# Designing an antibody Fv against 12990_t:CDS:1

The target is 12990_t:CDS:1, from Ambispora gerdemannii.

Target sequence: MPEQSVTPSNSVYDAQHEEIDIFLESIKNKPILEQKQKLGDRLFPKVKATVKSLGMKAQASKVTIILLDTDDLRELAHSMNDPDRFKVKVEAAVAKIATGSIAAK

Starting Fv, each chain numbered sequentially: VH: EVQLVESGGGLVQPGGSLRLSCAASGFTYSDYYLHWVRQSPGKGLEWVARIYSNGGDTRYADSVKGRFTISADTSKNTAYLQMNSLRAEDTAIYYCSRLVRDSNGLKAYWGQGTLVTVSS VL: DIQMTQSPILLSASVGDRVTITCRASQDIDQILAWYQQRTNGSPRLLIYSADTLASGVPSRFSGSRSGTDFTLTISSLQPEDEADYYCQQLFTLPRTFGAGTKVEIK

Co-folded model of the target and the binder:
């Protein structure tokens, strides 16, 4: 069996970014809209930088809104400190914008 | 039930070395960040270094980078701070510290500290 | 690095007084600020995290608040056992940085 399916301590999401866990604790008891607003504020600069670094043509605000449309805000939050995973999420969100499948607002 | 205990402090001359230990009990061994923080009359509380329990994700304060090395031994539930090229300004009480998140929120654990004195 | 400017350096008050300690961050840290108490010969004890959340086992006379980058620790009715040094700490990013401390002493 190829070894590429093994996920050793490379699971940075679950353990490596203590600052994100502290942030999640700070918002856990707020209404879900406020949780998304707070997380969105953190995501936006990283989305903007990622879109720019990849040469993509997308508005960072729209990409951020698409990323926040998830059942798992914790996983999204931790992806900010995993560049490969975050890149994949941003690329997928840009693709949704390009197909026009996401209504404005 | 959760406890952190520092050891290994002492008197050392400038340019010398010491290794501090932080023994943990009551924690899981798979997932944690451990920090070293020092306290001196001149500088107050100062963050020194951080490690993830598997030995990765090390970070250092600029004031100690290149001289101090943080490490962890999961089998002994112990973290270490190797301090080389010690200077008078490294004189401080060294604490290890850890945040734990549970259903009741965040808890902070600090050991009692170990004194390092760097003096000729 | 984020600088934490804490004031006052020394606060002298009577039992029963309301005391207020402030801490200003040099840049936005959201609400990611903790307050610690350190008694003579003791280790830091977490009082408040996330700017306004009381840690488990901490008396309700302690409270925290935030206005932008200004953070406040309040002791509503000072008790003899509250004589200690108090520190703020930002945990928003590394290096984690502390205020210089406030010594609270009883008159």
């Amino acid at each position: 069996m190829p070894e590429q399916s093994v996920t050793p301590s490379n699971s940075v999401y679950d353990a490596q970014h203590e600052e994100i866990d502290i942030f999640l604790e700070s918002i856990k008891n707020k209404p879900i809209l406020e949780q998304k607003q707070k997380l969105g504020d953190r995501l936006f600069p990283k989305v903007k930088a990622t879109v720019k670094s990849l040469g993509m043509k997308a508005q960072a605000s729209k990409v951020t809104i698409i990323l926040l449309d998830t059942d798992d805000l914790r996983e999204l939050a931790h992806s900010m400190n995993d560049p490969d995973r975050f890149k994949v999420k941003v690329e997928a969100a840009v693709a949704k914008i390009a197909t026009g499948s996401i209504a404005a607002k | 039930e959760v406890q952190l205990v520092e050891s290994g402090g002492g008197l050392v001359q400038p340019g010398g070395s010491l290794r501090l230990s932080c023994a943990a009990s009551g924690f899981t061994y798979s997932d944690y960040y451990l920090h070293w923080v020092r306290q001196s009359p001149g500088k107050g509380l100062e963050w020194v270094a951080r490690i993830y329990s598997n030995g990765g994700d090390t970070r250092y304060a600029d004031s100690v980078k290149g001289r101090f090395t943080i490490s962890a031994d999961t089998s002994k539930n112990t973290a270490y701070l190797q301090m080389n090229s010690l200077r008078a300004e490294d004189t401080a009480i060294y604490y290890c510290s850890r945040l734990v998140r549970d259903s009741n929120g965040l808890k902070a654990y600090w050991g009692q500290g170990t004194l390092v004195t760097v003096s000729s | 690095d984020i600088q934490m400017t804490q004031s006052p350096i020394l606060l002298s008050a009577s039992v029963g007084d309301r005391v207020t300690i402030t801490c200003r961050a040099s840049q936005d840290i959201d609400q990611i600020l903790a307050w610690y108490q350190q008694r003579t010969n003791g280790s830091p004890r977490l009082l408040i995290y996330s700017a306004d959340t009381l840690a488990s086992g901490v008396p309700s006379r302690f409270s925290g608040s935030r206005s932008g980058t200004d953070f406040t620790l309040t002791i509503s009715s000072l008790q003899p056992e509250d004589e200690a040094d108090y520190y703020c700490q930002q945990l928003f990013t590394l290096p984690r940085t502390f205020g210089a401390g406030t010594k609270v002493e009883i008159k």

Every structure and binding outcome here comes from computation rather than measurement.

## 1. Heavy Y33R, Y52W and L106D

Is predicted binding better after heavy Y33R, Y52W and L106D, or not? It is far worse, so the starting design remains the template, the best design so far.

In the template, heavy Tyr33 lies against target Gln16, His17 and Glu18, hydrogen-bonding to the backbone there. Heavy Tyr52 meets target Ala15, and heavy Leu106 meets target Glu25, which an aspartate might repel. The variant cannot be placed reliably, leaving the cause uncertain.

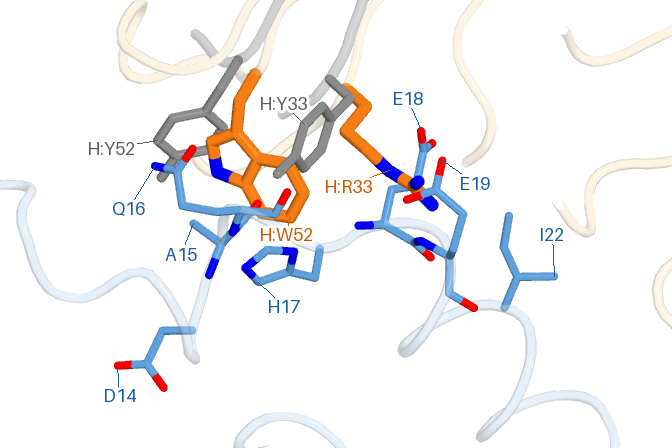
Heavy Y33R and Y52W laid onto the template's pose near target Ala15 to Glu19, with old side chains gray, new ones orange and target residues blue. Dashes in these pictures mark polar contacts in a single prediction; some don't hold up in repeat predictions, and the text doesn't count them.

## 2. Light F92E

True or false: light F92E changes predicted binding very little? False; it improves.

Light Phe92, in CDR-L3, rests against target Arg42, whereas glutamate forms a salt bridge with it. Pairing the arginine's positive charge probably suits this spot better than covering it with a ring. This variant becomes the template.

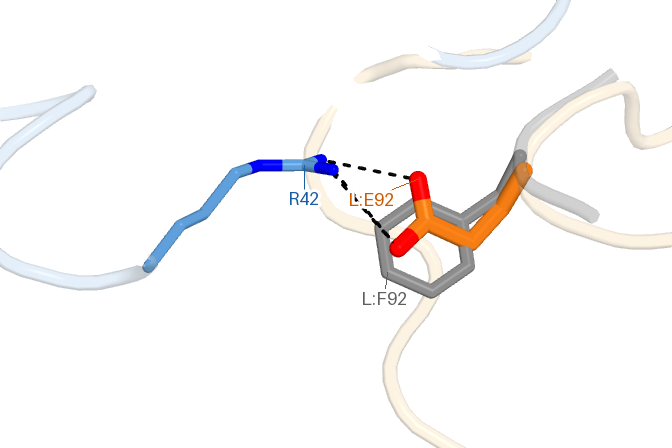
Light F92E beside target Arg42, with the old binder laid onto the new pose.

## 3. Heavy Y29I and light S50Q

Would the variant with heavy Y29I and light S50Q be preferred over the template? No, the template is predicted to bind far better and stays.

Heavy Tyr29 has no consistent target contact, while light Ser50, in CDR-L2, sits against target Ser26. Glutamine may crowd that spot, but without a trustworthy pose neither substitution can be singled out.

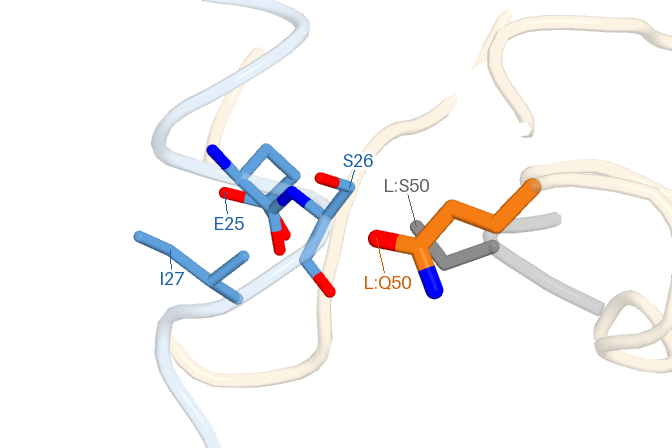
Light S50Q near target Glu25, Ser26 and Ile27.

## 4. Heavy D31S and light S50L

Is heavy D31S with light S50L harmful or helpful? Harmful, by prediction, so both are dropped.

Heavy Asp31 only grazes target Asn10 in the template. Light Ser50 again gives way to something larger beside target Ser26, and again no dependable pose emerges. Limited room is plausible, though the heavy substitution may contribute.

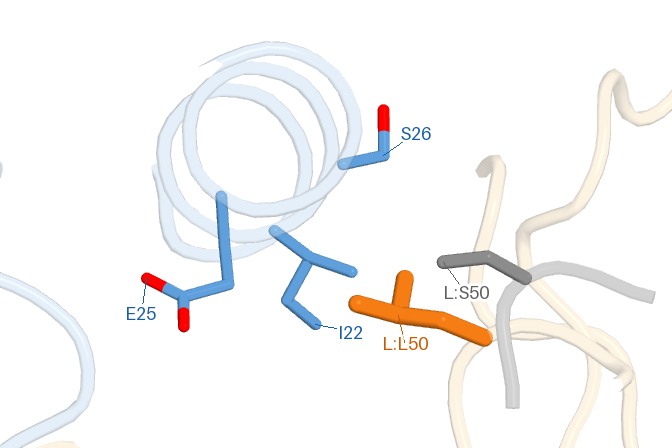
Light S50L near target Ile22, Glu25 and Ser26.

## 5. Heavy H35T, D57Y and R101Y

Which way does predicted affinity move with heavy H35T, D57Y and R101Y? Downward, and the template stands.

In the template, heavy His35 hydrogen-bonds to target Glu18, heavy Asp57 brushes target Gln16 and His17, and heavy Arg101 forms a salt bridge with target Asp21. The variant's placement is uncertain, but tyrosine cannot supply that bridge, and threonine may be too short for the hydrogen bond.

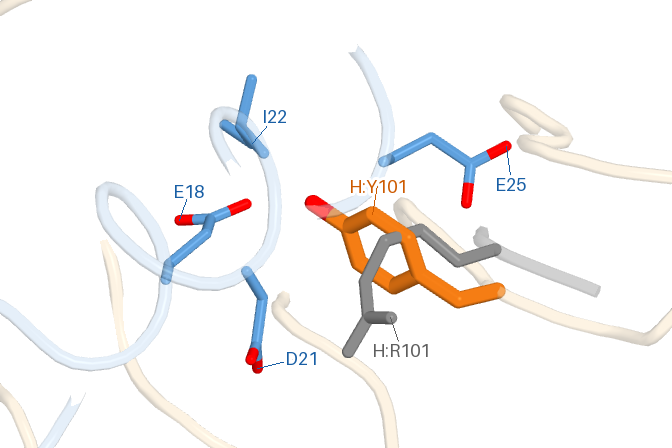
Heavy R101Y near target Glu18, Asp21, Ile22 and Glu25.

## 6. Heavy L99F

Is modelled binding better after heavy L99F, or not? It is worse, so leucine stays.

Heavy Leu99, in CDR-H3, makes a hydrophobic contact with Ile22 on the target helix. Phenylalanine loses it and only skims target Glu18. The pose shifts, and a new salt bridge from heavy Arg50 to target Glu18 does not make up the difference. Both side chains are nonpolar, so shape probably matters here.

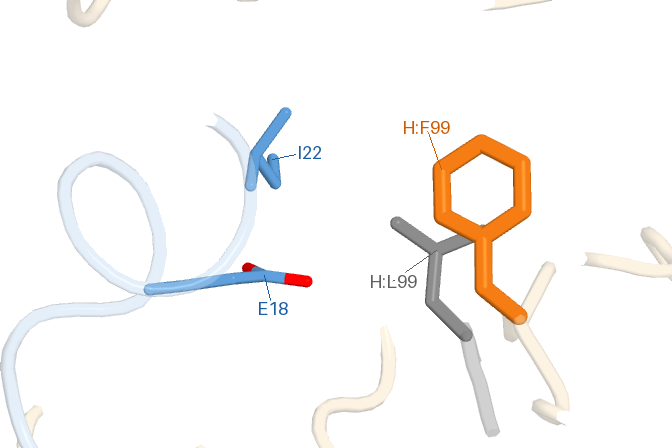
Heavy L99F with target Glu18 and Ile22.

## 7. Heavy Y29F and R50L, light Y49F

True or false: heavy Y29F and R50L with light Y49F change computed binding very little? False; it deteriorates sharply, and none is kept.

Heavy Tyr29 has no regular partner in the template, and light Tyr49 scarcely reaches target Glu25. Heavy Arg50, in CDR-H2, forms a salt bridge with target Glu19 that leucine cannot make. That loss is a natural suspect, but there is no reliable pose to check.

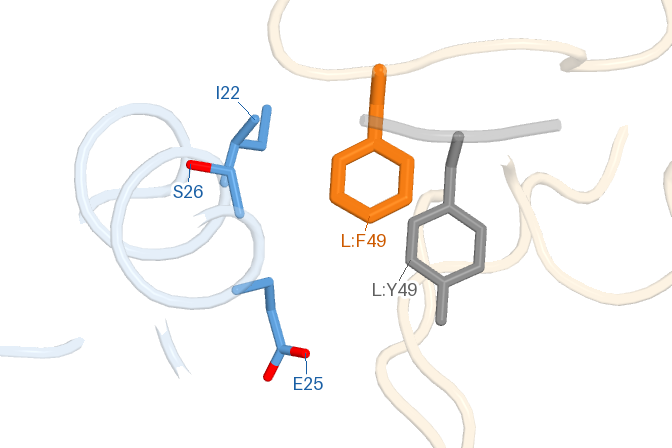
Light Y49F near target Ile22, Glu25 and Ser26.

## 8. Heavy Y33N and R50L, light S50L

Would a variant carrying heavy Y33N and R50L plus light S50L be preferred? No, the template has better predicted binding and remains.

These substitutions remove the ring lying over target Gln16 to Glu18, the charge paired with target Glu19, and the small side chain beside target Ser26. Any could matter, and the variant's pose is too uncertain to separate them.

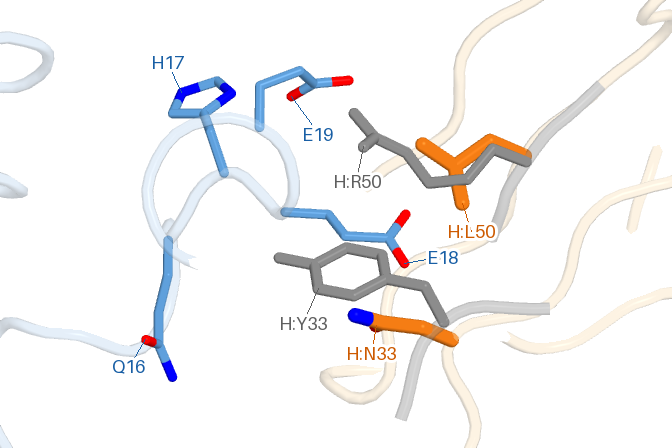
Heavy Y33N and R50L laid onto the template's pose near target Gln16 to Glu19.

## 9. Heavy Y33F and D102T

Are heavy Y33F and D102T harmful or helpful? Helpful together, the prediction suggests, and both enter the template.

Heavy Phe33, in CDR-H1, loses tyrosine's hydrogen bond to the target Gln16 backbone but stays against target Glu18. Heavy Asp102 only brushes target Lys28, whereas threonine rests on target Gln4. Heavy Arg50 also gains a salt bridge with target Glu18. Removing a negative charge near an acidic helix may help, though neither substitution is tested alone.

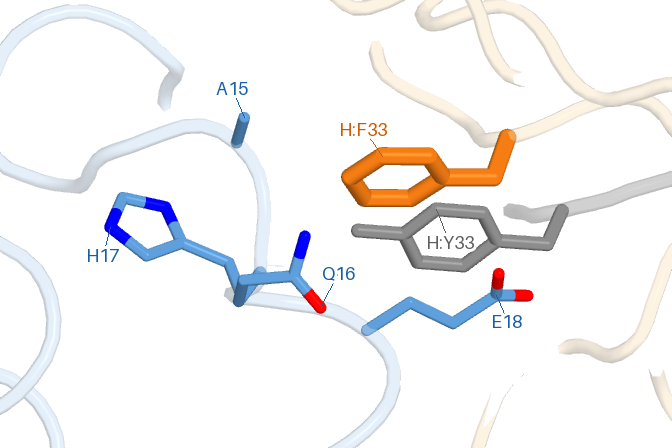
Heavy Y33F with target Ala15 to Glu18.

## 10. Heavy Y52R and R101K, light Q31D

Where does computed affinity go with heavy Y52R and R101K plus light Q31D? Downward, leaving the template unchanged.

Heavy Arg101 forms salt bridges with target Asp21 and Glu25 and a backbone hydrogen bond with target Val6. Lysine loses these yet remains near the positive target Arg74. Heavy residue 52 moves from grazing target Asn10 to resting on Ala15, and light residue 31 trades hydrogen bonds with target Ser26 and Lys38 for salt bridges with Lys30 and Lys38. The losses seem to outweigh the gains.

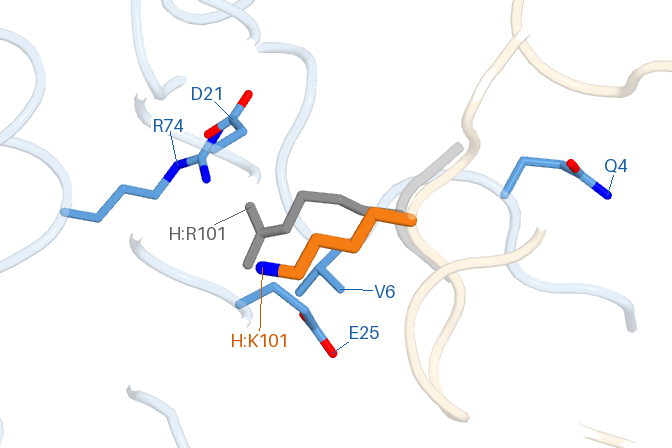
Heavy R101K with target Val6, Asp21, Glu25 and Arg74.

## 11. Heavy G55N and R101K, light Q31D

Is binding expected to be better after heavy G55N, heavy R101K and light Q31D, or not? It is predicted to be worse, so the template holds.

Heavy Lys101 keeps the bridge to target Glu25 but not Asp21. Light Asp31 loses glutamine's hydrogen bonds, and heavy Asn55 adds only a faint touch on target Gln16. As the pose shifts, heavy Arg50 also loses its bridges to target Glu18 and Glu19, so the cost may be widely spread.

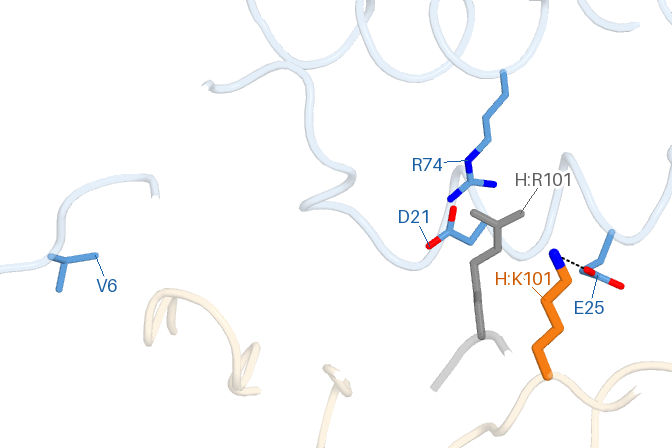
Heavy R101K near target Val6, Asp21, Glu25 and Arg74.

## 12. Heavy Y29D and F33T, light Y49H

True or false: heavy Y29D and F33T with light Y49H leave predicted binding much the same? False; it improves, giving a new template.

Heavy Thr33 keeps the contact with target Glu18 and adds hydrogen bonds to the backbone of target Ala15, Gln16 and Glu18, which phenylalanine's ring cannot offer. Light His49, in the framework, settles against target Glu25, which tyrosine hardly reaches. Heavy Asp29 gives up tyrosine's contacts with target Gln4 and Ser5.

In the shifted pose, heavy Leu106 meets target Ile22, while heavy Arg50 loses its salt bridges. The backbone bonds may drive the gain, but the credit belongs to the whole set.

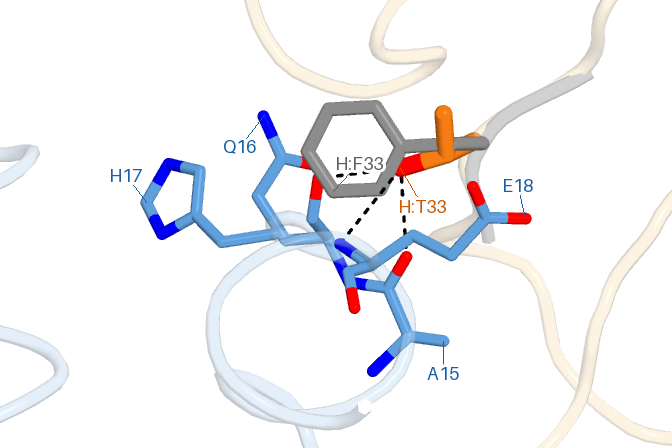
Heavy F33T with target Ala15 to Glu18, the old binder laid onto the new pose.

## 13. Heavy D31N, Y52R and R101K

Would heavy D31N, Y52R and R101K be preferred over the template? No, the template is modelled to bind better and is retained.

Heavy Tyr52 now lies against target Gln16 and His17 and hydrogen-bonds to Glu19; arginine merely skims Gln16 and His17. Heavy Lys101 keeps the bridge to target Glu25 but loses contact with Asp21 and Leu24 and approaches the positive Lys28. The pose shifts, and neither heavy Asn31's closer contact with target Gln16 nor heavy Arg50's restored bridge to target Glu19 appears to compensate.

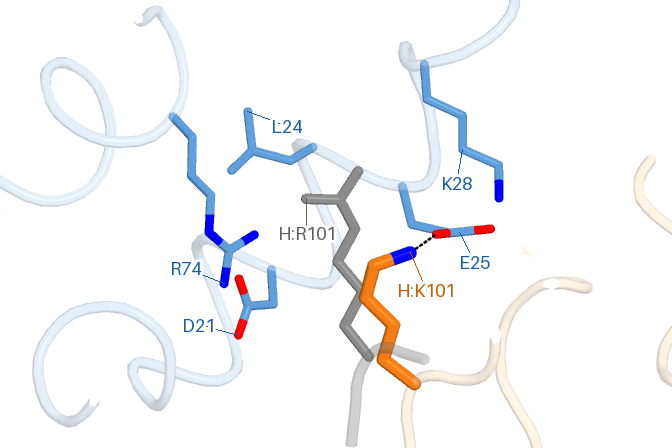
Heavy R101K with target Asp21, Leu24, Glu25 and Lys28.

## 14. Heavy Y52R, light Q31D and D52S

Is heavy Y52R with light Q31D and D52S harmful or helpful? Apparently harmful to predicted binding, so none carries forward.

Heavy Arg52 leaves tyrosine's partners for the backbone of target Ser11 and Asp14. Light Asp31 exchanges a hydrogen bond with target Ser26 for a salt bridge with Lys30, while light residue 52 has no lasting contact either way. Heavy Arg50 regains target Glu19, but the lost helix contacts may matter more.

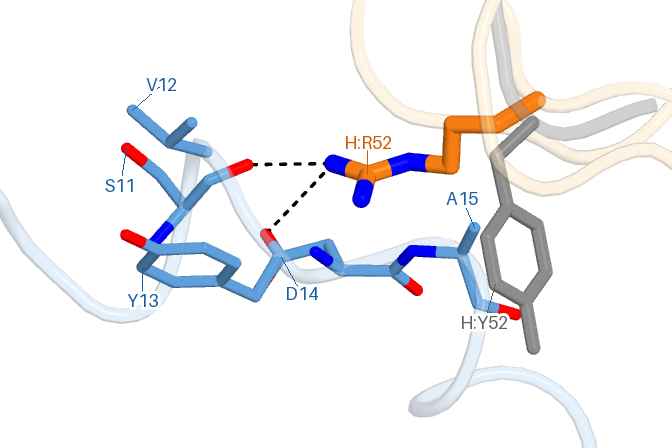
Heavy Y52R with target Ser11 to Ala15, the old binder laid onto the new pose.

## 15. Heavy L34T, Y52R and A108S

Which direction does predicted affinity take with heavy L34T, Y52R and A108S? Upward, and this variant becomes the template.

Heavy Arg52 gives up target Gln16 and Glu19 but stays against His17 and hydrogen-bonds to it. The pose shifts: heavy Arg50 and light Arg96 gain salt bridges with target Glu19, light Ile32 meets target Phe23, and heavy Leu106 leaves target Ile22.

Heavy residues 34 and 108 have no stable target contact before or after, but may reposition the loops indirectly. Since heavy Y52R also appears in losing variants, its value seems to depend on its companions.

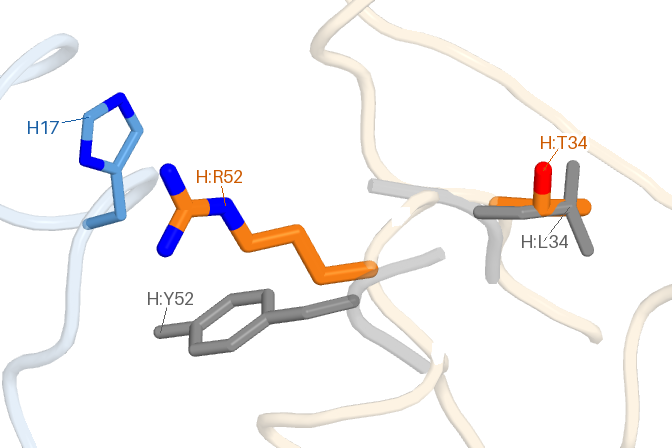
Heavy Y52R and L34T with target His17, the old binder laid onto the new pose.

## 16. Heavy T58Y, S103E and G105N

Is computed binding better after heavy T58Y, S103E and G105N, or not? It is worse, and the template stays.

Unlike threonine, heavy Tyr58 reaches target Pro8, Ser9 and Asn10. Heavy Glu103 turns a slight touch on target Lys28 into a backbone hydrogen bond, while heavy residue 105 remains marginal. However, target Glu25 loses its salt bridge with heavy Arg101 and its contact with light His49, perhaps too high a price for peripheral gains.

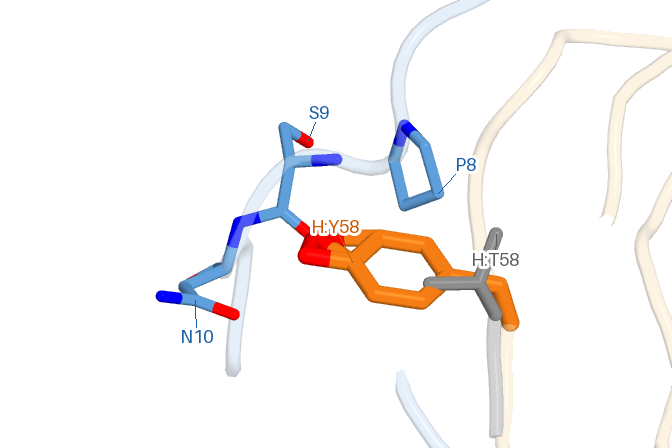
Heavy T58Y with target Pro8, Ser9 and Asn10, the old binder laid onto the new pose.

## 17. Heavy Y32F and R101K, light Q31N

True or false: heavy Y32F and R101K with light Q31N change modelled binding very little? False; it deteriorates greatly, and all are discarded.

In a shifted pose, heavy Lys101 loses arginine's bridges to target Asp21 and Glu25 while staying near Arg74. Light Asn31 still bonds to target Ser26 but no longer to Lys38. Heavy residue 32 has no persistent contact in either form. Even conservative substitutions can evidently lack the necessary reach or geometry.

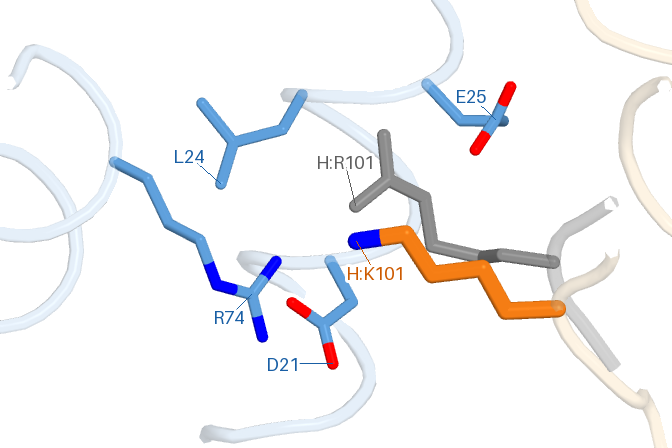
Heavy R101K with target Asp21, Leu24, Glu25 and Arg74.

## What the predictions favor

The best design is variant 15, predicted to bind far better than the start, with moderate confidence in its interface. Relative to the start, it carries heavy Y29D, Y33T, L34T, Y52R, D102T and A108S, plus light Y49H and F92E.

Final sequence: VH: EVQLVESGGGLVQPGGSLRLSCAASGFTDSDYTTHWVRQSPGKGLEWVARIRSNGGDTRYADSVKGRFTISADTSKNTAYLQMNSLRAEDTAIYYCSRLVRTSNGLKSYWGQGTLVTVSS VL: DIQMTQSPILLSASVGDRVTITCRASQDIDQILAWYQQRTNGSPRLLIHSADTLASGVPSRFSGSRSGTDFTLTISSLQPEDEADYYCQQLETLPRTFGAGTKVEIK

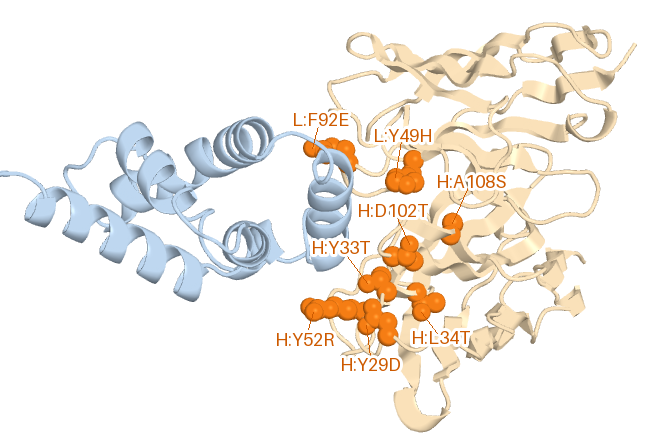
The final complex, with the target pale blue, the binder pale orange and side chains that differ from the start as orange spheres.

The predictions favor positive and hydrogen-bonding side chains along the target's acidic helix. Heavy Arg50 pairs with target Glu19, light Arg96 with target Glu18 and Glu19, and heavy Arg101 with target Asp21 and Glu25. Heavy Thr33 and His35 meet target Glu18, and heavy Arg52 meets target His17. The basic patch at target Lys38 and Arg42 suits the opposite charge, supplied by light Asp30 and Glu92; the latter is the only gain traced to a single substitution.

Aliphatic side chains cover the helix's nonpolar part, with heavy Leu99 and light Leu91 on target Ile22 and light Ile32 on target Phe23. Heavy Leu106 and light His49 rest on target Glu25, while the small light Ser50 and hydrogen-bonding light Gln31 meet target Ser26.

The predictions argue most directly against phenylalanine at heavy 99. They also disfavor enlarging light Ser50 or replacing heavy Arg50, heavy Arg101 or light Gln31, although those substitutions appear only in combinations.